Target, the bacterial ribonuclease VapC: MRFLLDTNACVDYLTGRYPKAVKRIQESSPEDLCLSSVVVAELRYGADHSARRRTNHARIDALLAEIECLDFDLRAAAAYGRVRAQLEAAGRPIGPNDMLIAAHALSRRLSVVTDNVAEFGRVRGLKVRNWRQ

Starting binder, a nanobody: QVQLQESGGGLVQAGGSLRLSCAASGRTSGILSMAWFRQTPGKEREFVAAIGLLKGTTLYADSVKGRLTISRGNAKNTVSLQMNVLKPDDTAVYYCAASKTFTKDDYDYWGQGTQVTVSS

Here is the predicted structure of the unmutated complex.
Amino acid sequence: MRFLLDTNACVDYLTGRYPKAVKRIQESSPEDLCLSSVVVAELRYGADHSARRRTNHARIDALLAEIECLDFDLRAAAAYGRVRAQLEAAGRPIGPNDMLIAAHALSRRLSVVTDNVAEFGRVRGLKVRNWRQ
Amino acid sequence: QVQLQESGGGLVQAGGSLRLSCAASGRTSGILSMAWFRQTPGKEREFVAAIGLLKGTTLYADSVKGRLTISRGNAKNTVSLQMNVLKPDDTAVYYCAASKTFTKDDYDYWGQGTQVTVSS
Repeated sequence: MRFLLDTNACVDYLTGRYPKAVKRIQESSPEDLCLSSVVVAELRYGADHSARRRTNHARIDALLAEIECLDFDLRAAAAYGRVRAQLEAAGRPIGPNDMLIAAHALSRRLSVVTDNVAEFGRVRGLKVRNWRQ
Repeated sequence: QVQLQESGGGLVQAGGSLRLSCAASGRTSGILSMAWFRQTPGKEREFVAAIGLLKGTTLYADSVKGRLTISRGNAKNTVSLQMNVLKPDDTAVYYCAASKTFTKDDYDYWGQGTQVTVSS
């Protein structure tokens, strides 16, 4: 397991909107990919807020049938405390859910796949990949 | 705007084997699964098997489990159905289907079908 997909990377794959990102996901060994339960929470909110609620939940279910979802556990919680303290001390906040996702990736020594390199790049020690490029 | 092309159907004696193939072309981005269904005249289409295109996660109908095997083919967006120990009851038109989800019953795109005939 090497790569944790952020919410936008999952949407890229589900919609097919960014062919290069889709290709990179498809070419990855399936054992190398994972999701955070925080990402899944954001996807579930997106589905519940959408005009096509049932269909969008079914697409998330299809994703979860093929990519392992990691629970946000006590290791992730410990990493979150360090990430938040570091970002606050630096005066460089990121989104509250992005902090959880970054902490989760750090706790498991994973790279985050995201198009939001500017925000995730603020997290000390986090490897960040942009597969749209 | 996805086109599905089945191949590999034919006549086979009971106990024999066939391998069906299906290739998807056109606007295939966003397709998450492919499947096989079958239909005899006068009956509803019956789900046979499905496979996820990323990891190859499989779903099977109870009636075919252990005899029929779905797999991804060598080419992108290609799936196969290996059919072993065929019975006369397996005689049907076999349809390839594709979906933006991964279920037994919600398929967006369909092929024209390939006939499988199993003689006793």

The site comprises the target's helical residues Y13, L14, V22, I25, Q26, E27, P30, A58, R59, A62, L63, A65 and E66, plus loop residues G16, S28, L33 and I67. Numbering is sequential along each chain, without antibody-specific conventions. All structures and effects on binding are computed, not measured. Each candidate carries mutations to the template, the best binder so far, and is compared with it.

Problem: In CDR1, the first binding loop, does S to G at position 29 with L to M at position 32 lower predicted binding?

Solution: No, it rises, and this candidate becomes the template. Flexible M32 keeps leucine's contacts with target Y13 and L14 and also reaches A62 and L63, plausibly filling a hydrophobic patch better. Binder position 29 only grazes the target either way, while binder T57 gains a hydrogen bond to target E66. Neither mutation can be credited alone.

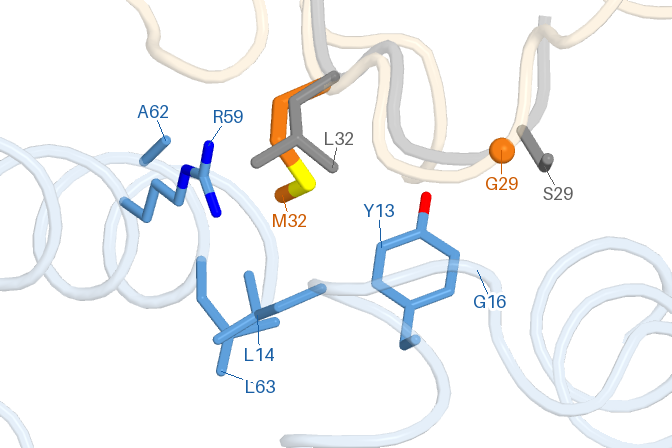
L to M at position 32 and S to G at position 29 near target Y13, L14, G16, A62 and L63, with old side chains gray, new ones orange and target residues blue. Only one of the repeated predictions is pictured each time, with dashes for its possible hydrogen bonds; only those that persist from model to model count as bonds in the text.

Problem: Might G to N at position 56 with T to S at position 57, both in CDR2, be expected to bind more poorly?

Solution: Yes, far more poorly, with no reliable placement on the target. In the template, both residues hydrogen-bond to target E66, and T57 also bonds to the backbone of target A65. Enlarging the glycine or removing threonine's methyl group may disturb this network.

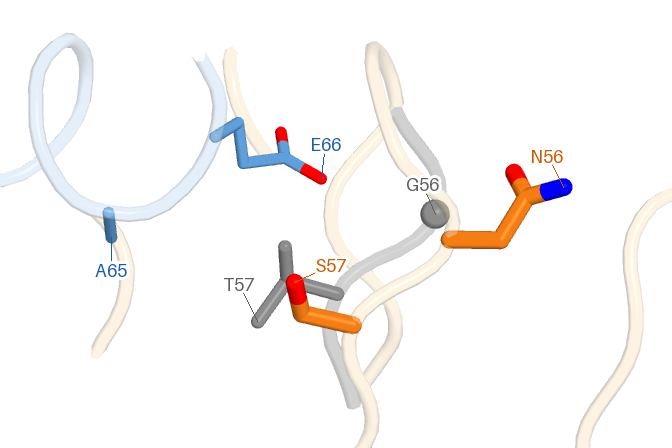
G to N at position 56 and T to S at position 57 beside target A65 and E66.

Problem: With L to R at position 54 and K to H at position 55, is the binder expected to keep, gain or lose binding?

Solution: It is predicted to lose a great deal, and its position becomes uncertain. Binder L54 lies against target Y13, I25, L33, E66 and I67, a largely nonpolar pocket that probably suits arginine's charge poorly. Replacing binder K55, which touches target P30 and E66, may also contribute.

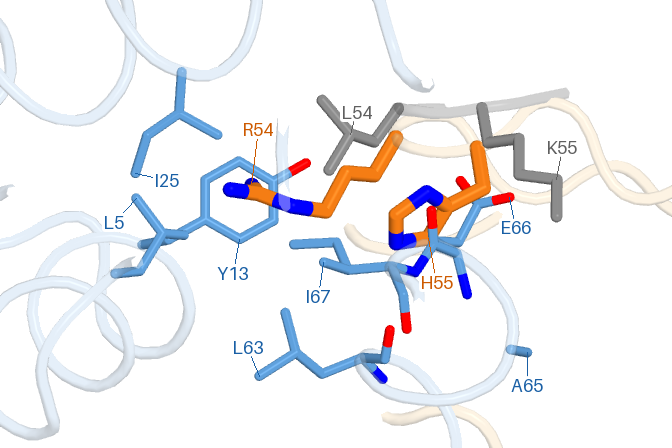
L to R at position 54 and K to H at position 55, overlaid on the template's pose near target Y13, I25, E66 and I67.

Problem: Is predicted binding stronger or weaker with L to G at position 53 and, in CDR3, K to R at position 100?

Solution: Neither; it is about equal, so the template stays. Binder position 53 bonds to target E66 through its backbone, which glycine preserves. Binder K100 rests against the similarly charged target R59, whereas R100 stays positive and only brushes it.

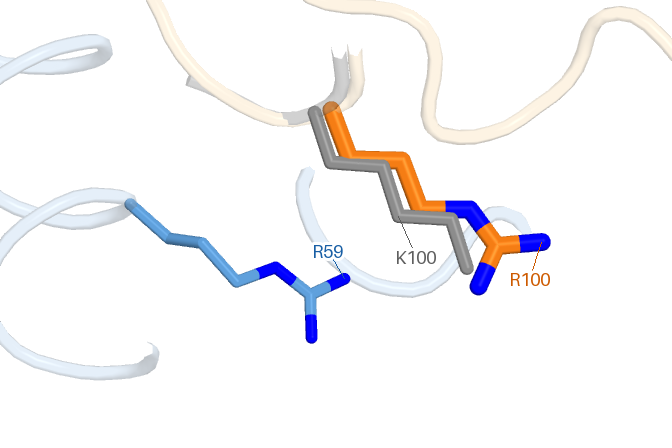
K to R at position 100 beside target R59.

Problem: Is modelled binding enhanced by G to Y at position 56?

Solution: No, it is greatly diminished, and no dependable binding geometry emerges. Binder G56 gives a backbone hydrogen bond to target E66. This lone mutation suggests that the loop needs glycine's small size or unusual backbone freedom here.

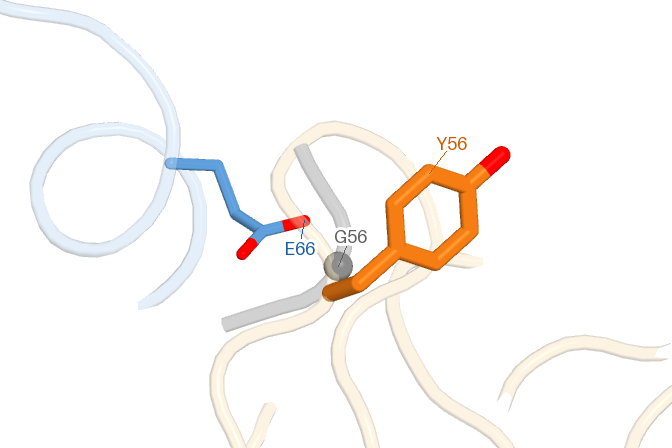
G to Y at position 56 beside target E66.

Problem: Does predicted binding fall after G to D at position 29 and G to N at position 56?

Solution: Yes, steeply. Binder D29 presses closer to target G16, N56 retains the backbone bond to target E66, and binder G30 and K100 gain bonds to target R59. However, binder T57 loses its bond to target A65. The contacts hardly explain so large a drop, though replacing G56 is again a suspect.

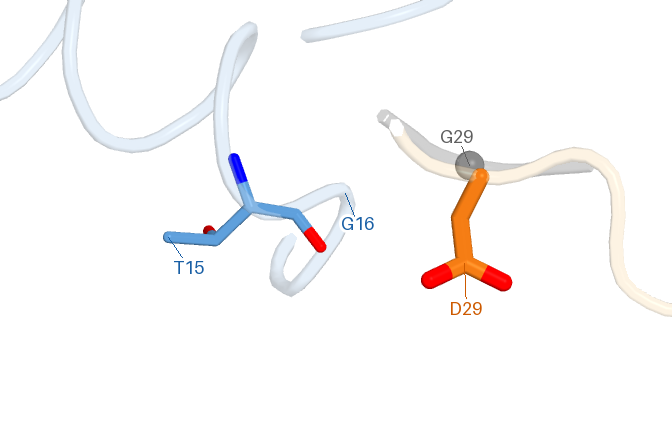
G to D at position 29 beside target T15 and G16.

Problem: Should L to A at position 53 with K to N at position 55 be expected to weaken binding?

Solution: Yes, much poorer binding is expected, without a credible docked arrangement. Both original backbones bond to target E66. Since position 53 tolerated glycine earlier, the likelier cause is losing lysine's long, positive side chain beside that glutamate, though this is not isolated.

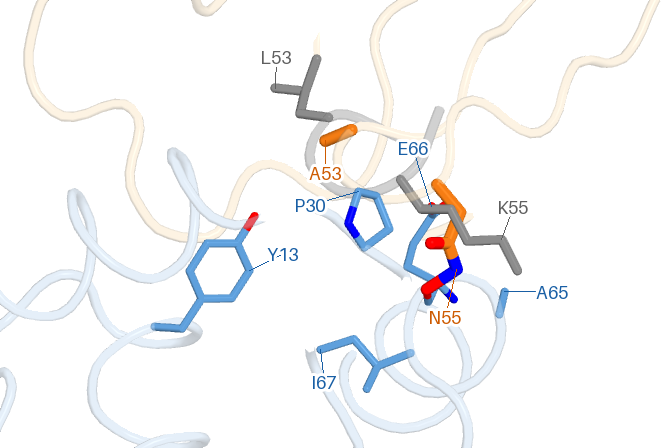
L to A at position 53 and K to N at position 55 near target P30, A65 and E66.

Problem: Is a candidate with G to L at position 30 and T to W at position 101 likely to keep, gain or lose binding?

Solution: A large loss is predicted, and the binder cannot be placed reliably. Binder G30 skims target residues 13 to 16, while binder T101 sits against target A58 and R59. Either spot may lack room for a much bulkier residue.

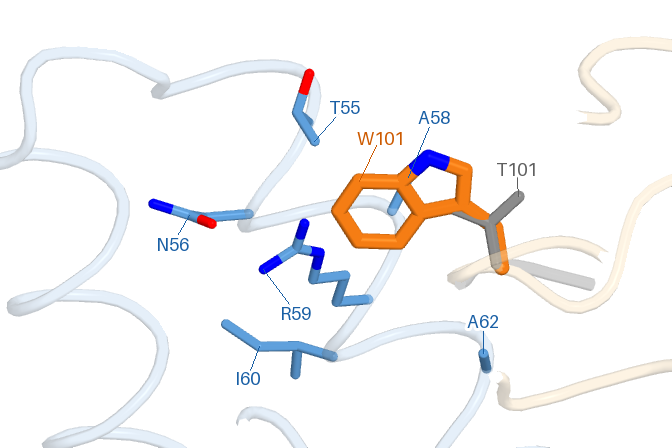
T to W at position 101, overlaid on the template's pose near target A58, R59 and A62.

Problem: Does L to F at position 54 make computed binding stronger or weaker?

Solution: Stronger, and this becomes the template. F54 touches the same target residues as leucine, including Y13, I25, L33 and I67, but its broad ring probably fills the pocket more fully. CDR1 also gains hydrogen bonds, from binder T28 to target Q26 and from binder G30 and I31 to target Y13. Binder M32 and K55 give up contact with target L14 and P30, respectively.

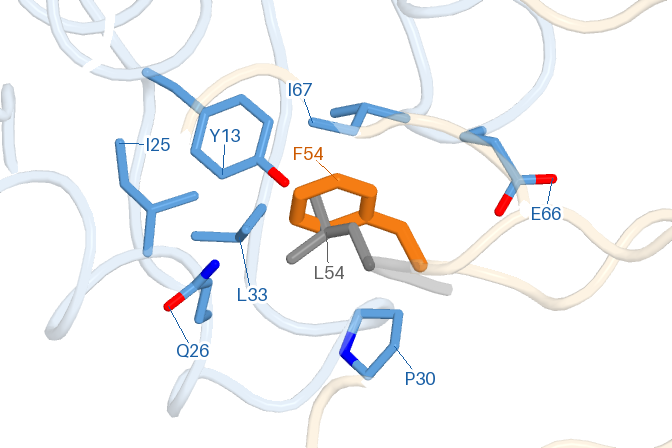
L to F at position 54 among target Y13, I25, L33, E66 and I67.

Problem: Does T to H at position 57 enhance predicted binding?

Solution: No, it diminishes it. Threonine hydrogen-bonds to target A65 and E66, whereas the larger histidine merely grazes E66. Binder F54 also loses contact with target I67. A new salt bridge between binder K55 and target E68 apparently cannot compensate.

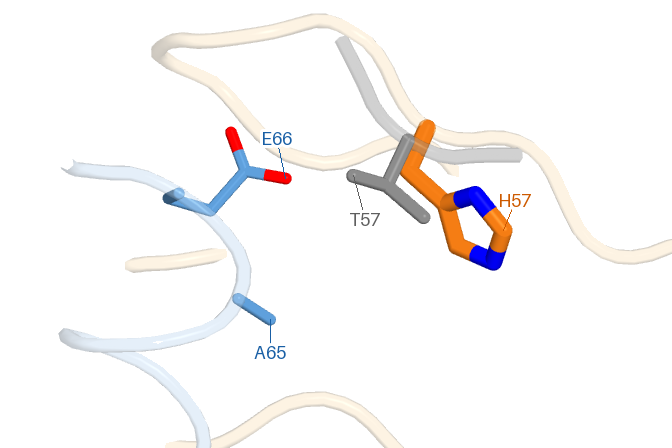
T to H at position 57 beside target A65 and E66.

Problem: After G to L at position 52 and F to R at position 54, does modelled binding go down?

Solution: Yes, sharply, leaving no trustworthy fit. Arginine again brings charge to the nonpolar pocket, this time replacing binder F54. Leucine may also crowd the loop where binder G52 lightly touches target E66.

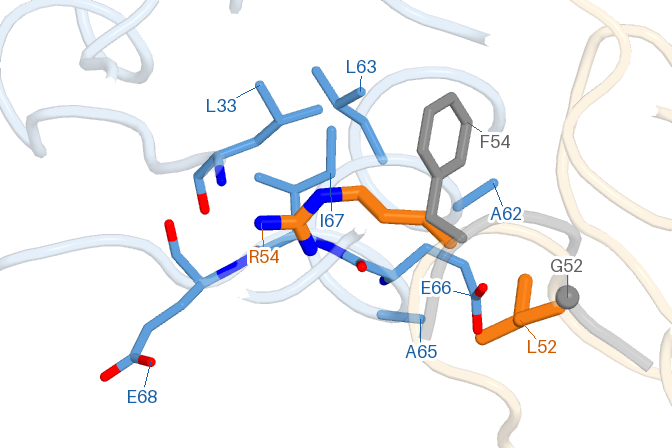
G to L at position 52 and F to R at position 54, overlaid on the template's pose near target L33, E66 and I67.

Problem: Might K to Y at position 100 with F to L at position 102 be expected to bind more poorly?

Solution: No, better binding is predicted, and both mutations enter the template. Binder Y100 still lies against target R59 but removes the pairing of positive charges, and aromatic rings generally suit arginine neighbours. Binder F102 rested on target A62, which L102 only brushes. Charge relief is a plausible explanation, although the two mutations are not separated.

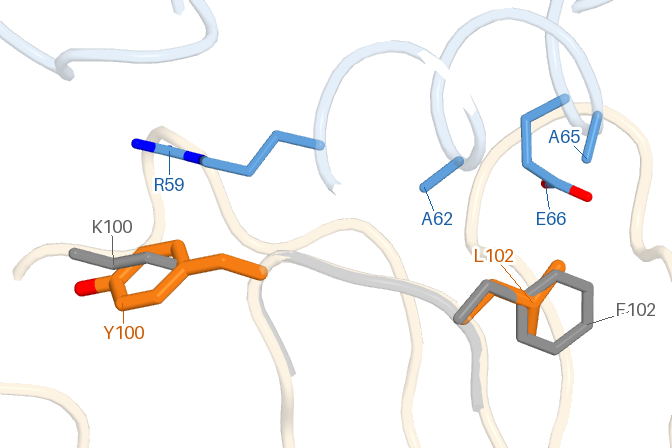
K to Y at position 100 and F to L at position 102 near target R59, A62, A65 and E66.

Problem: With Y to V at position 100 and T to S at position 101, is binding expected to hold, rise or fall?

Solution: It is predicted to fall a long way. Binder V100 still meets target R59, but binder S101 loses threonine's snug contact with target A58 and R59. Farther away, binder F54 loses target L33 and I67, and binder K55 loses its backbone-to-backbone bond with target E66. Shrinking these CDR3 residues may unsettle the whole interface.

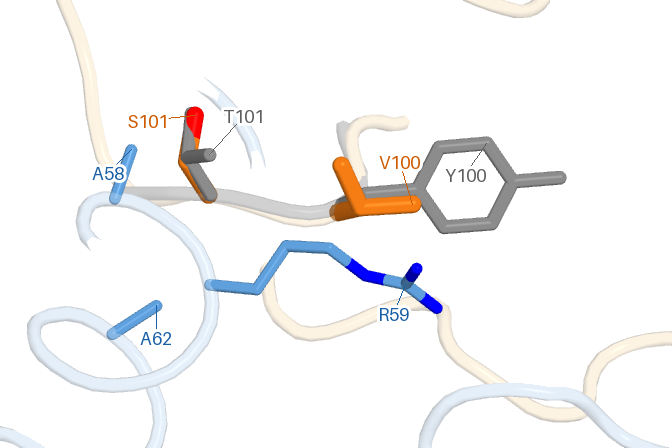
Y to V at position 100 and T to S at position 101 near target A58, R59 and A62.

Problem: Is predicted binding stronger or weaker with F to T at position 54 and K to E at position 55?

Solution: Far weaker, with no convincing placement. Small, polar threonine probably underfills the pocket occupied by binder F54, while glutamate replaces binder K55 with a negative charge that could repel target E66.

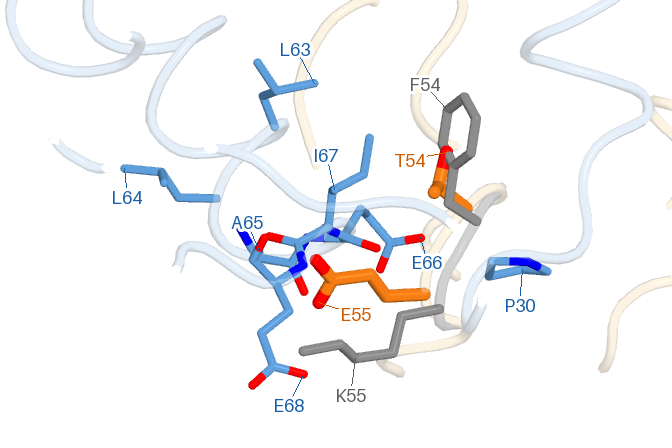
F to T at position 54 and K to E at position 55, overlaid on the template's pose near target P30, E66 and I67.

Problem: Is computed binding enhanced by L to R at position 53 with F to I at position 54?

Solution: No, it is much diminished. Binder R53 keeps the backbone bond to target E66, but I54 loses the ring's contacts with target I25, P30 and L33. The bond from binder T28 to target Q26 also disappears, as does binder K55's backbone pairing with target E66. Hydrophobicity alone seems insufficient at position 54, though R53 may share responsibility.

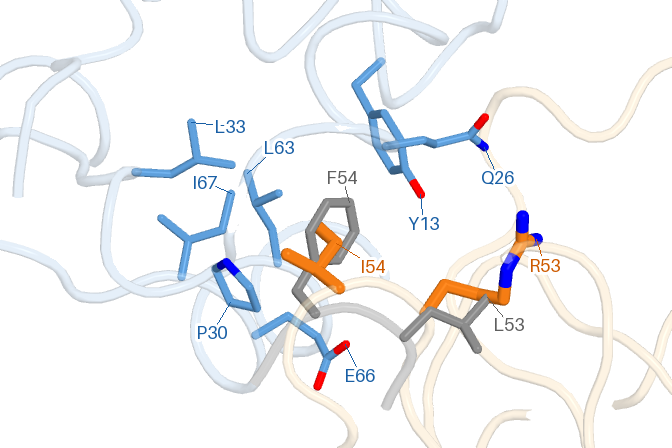
L to R at position 53 and F to I at position 54 near target Y13, P30, L33, E66 and I67.

The best design carries G29, M32, F54, Y100 and L102, and is predicted to bind far better than the start, with a confidently modelled interface.

Final sequence: QVQLQESGGGLVQAGGSLRLSCAASGRTGGIMSMAWFRQTPGKEREFVAAIGLFKGTTLYADSVKGRLTISRGNAKNTVSLQMNVLKPDDTAVYYCAASYTLTKDDYDYWGQGTQVTVSS

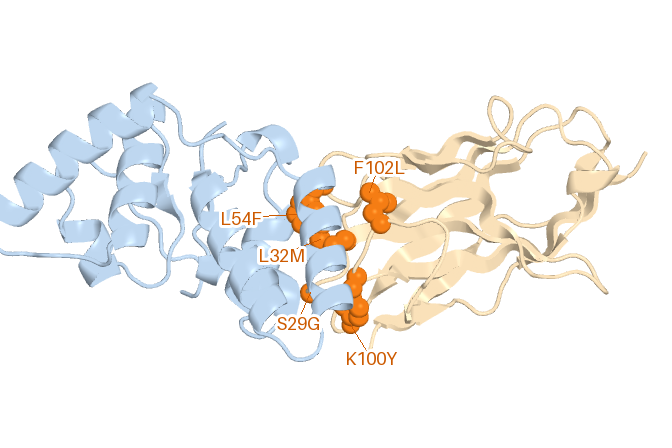
The final complex, with the target pale blue, the binder pale orange and side chains that differ from the start as orange spheres.

The predictions favor a binder whose positions 53 to 57 surround target E66 with backbone hydrogen bonds. Within that stretch, they favor phenylalanine at 54 to fill the pocket of target Y13, I25, P30, L33 and I67, glycine at 56, and threonine at 57 to bond to target A65 and E66. With less certainty, because these positions changed alongside others, they favor lysine at 55, flexible, nonpolar methionine at 32 against target Y13, A62 and L63, and an uncharged aromatic at 100 with threonine at 101 against target R59 and A58. They argue against replacing binder G56 or putting histidine at 57, and more tentatively against charged or smaller residues at 54 and added bulk at 30, 52 or 101.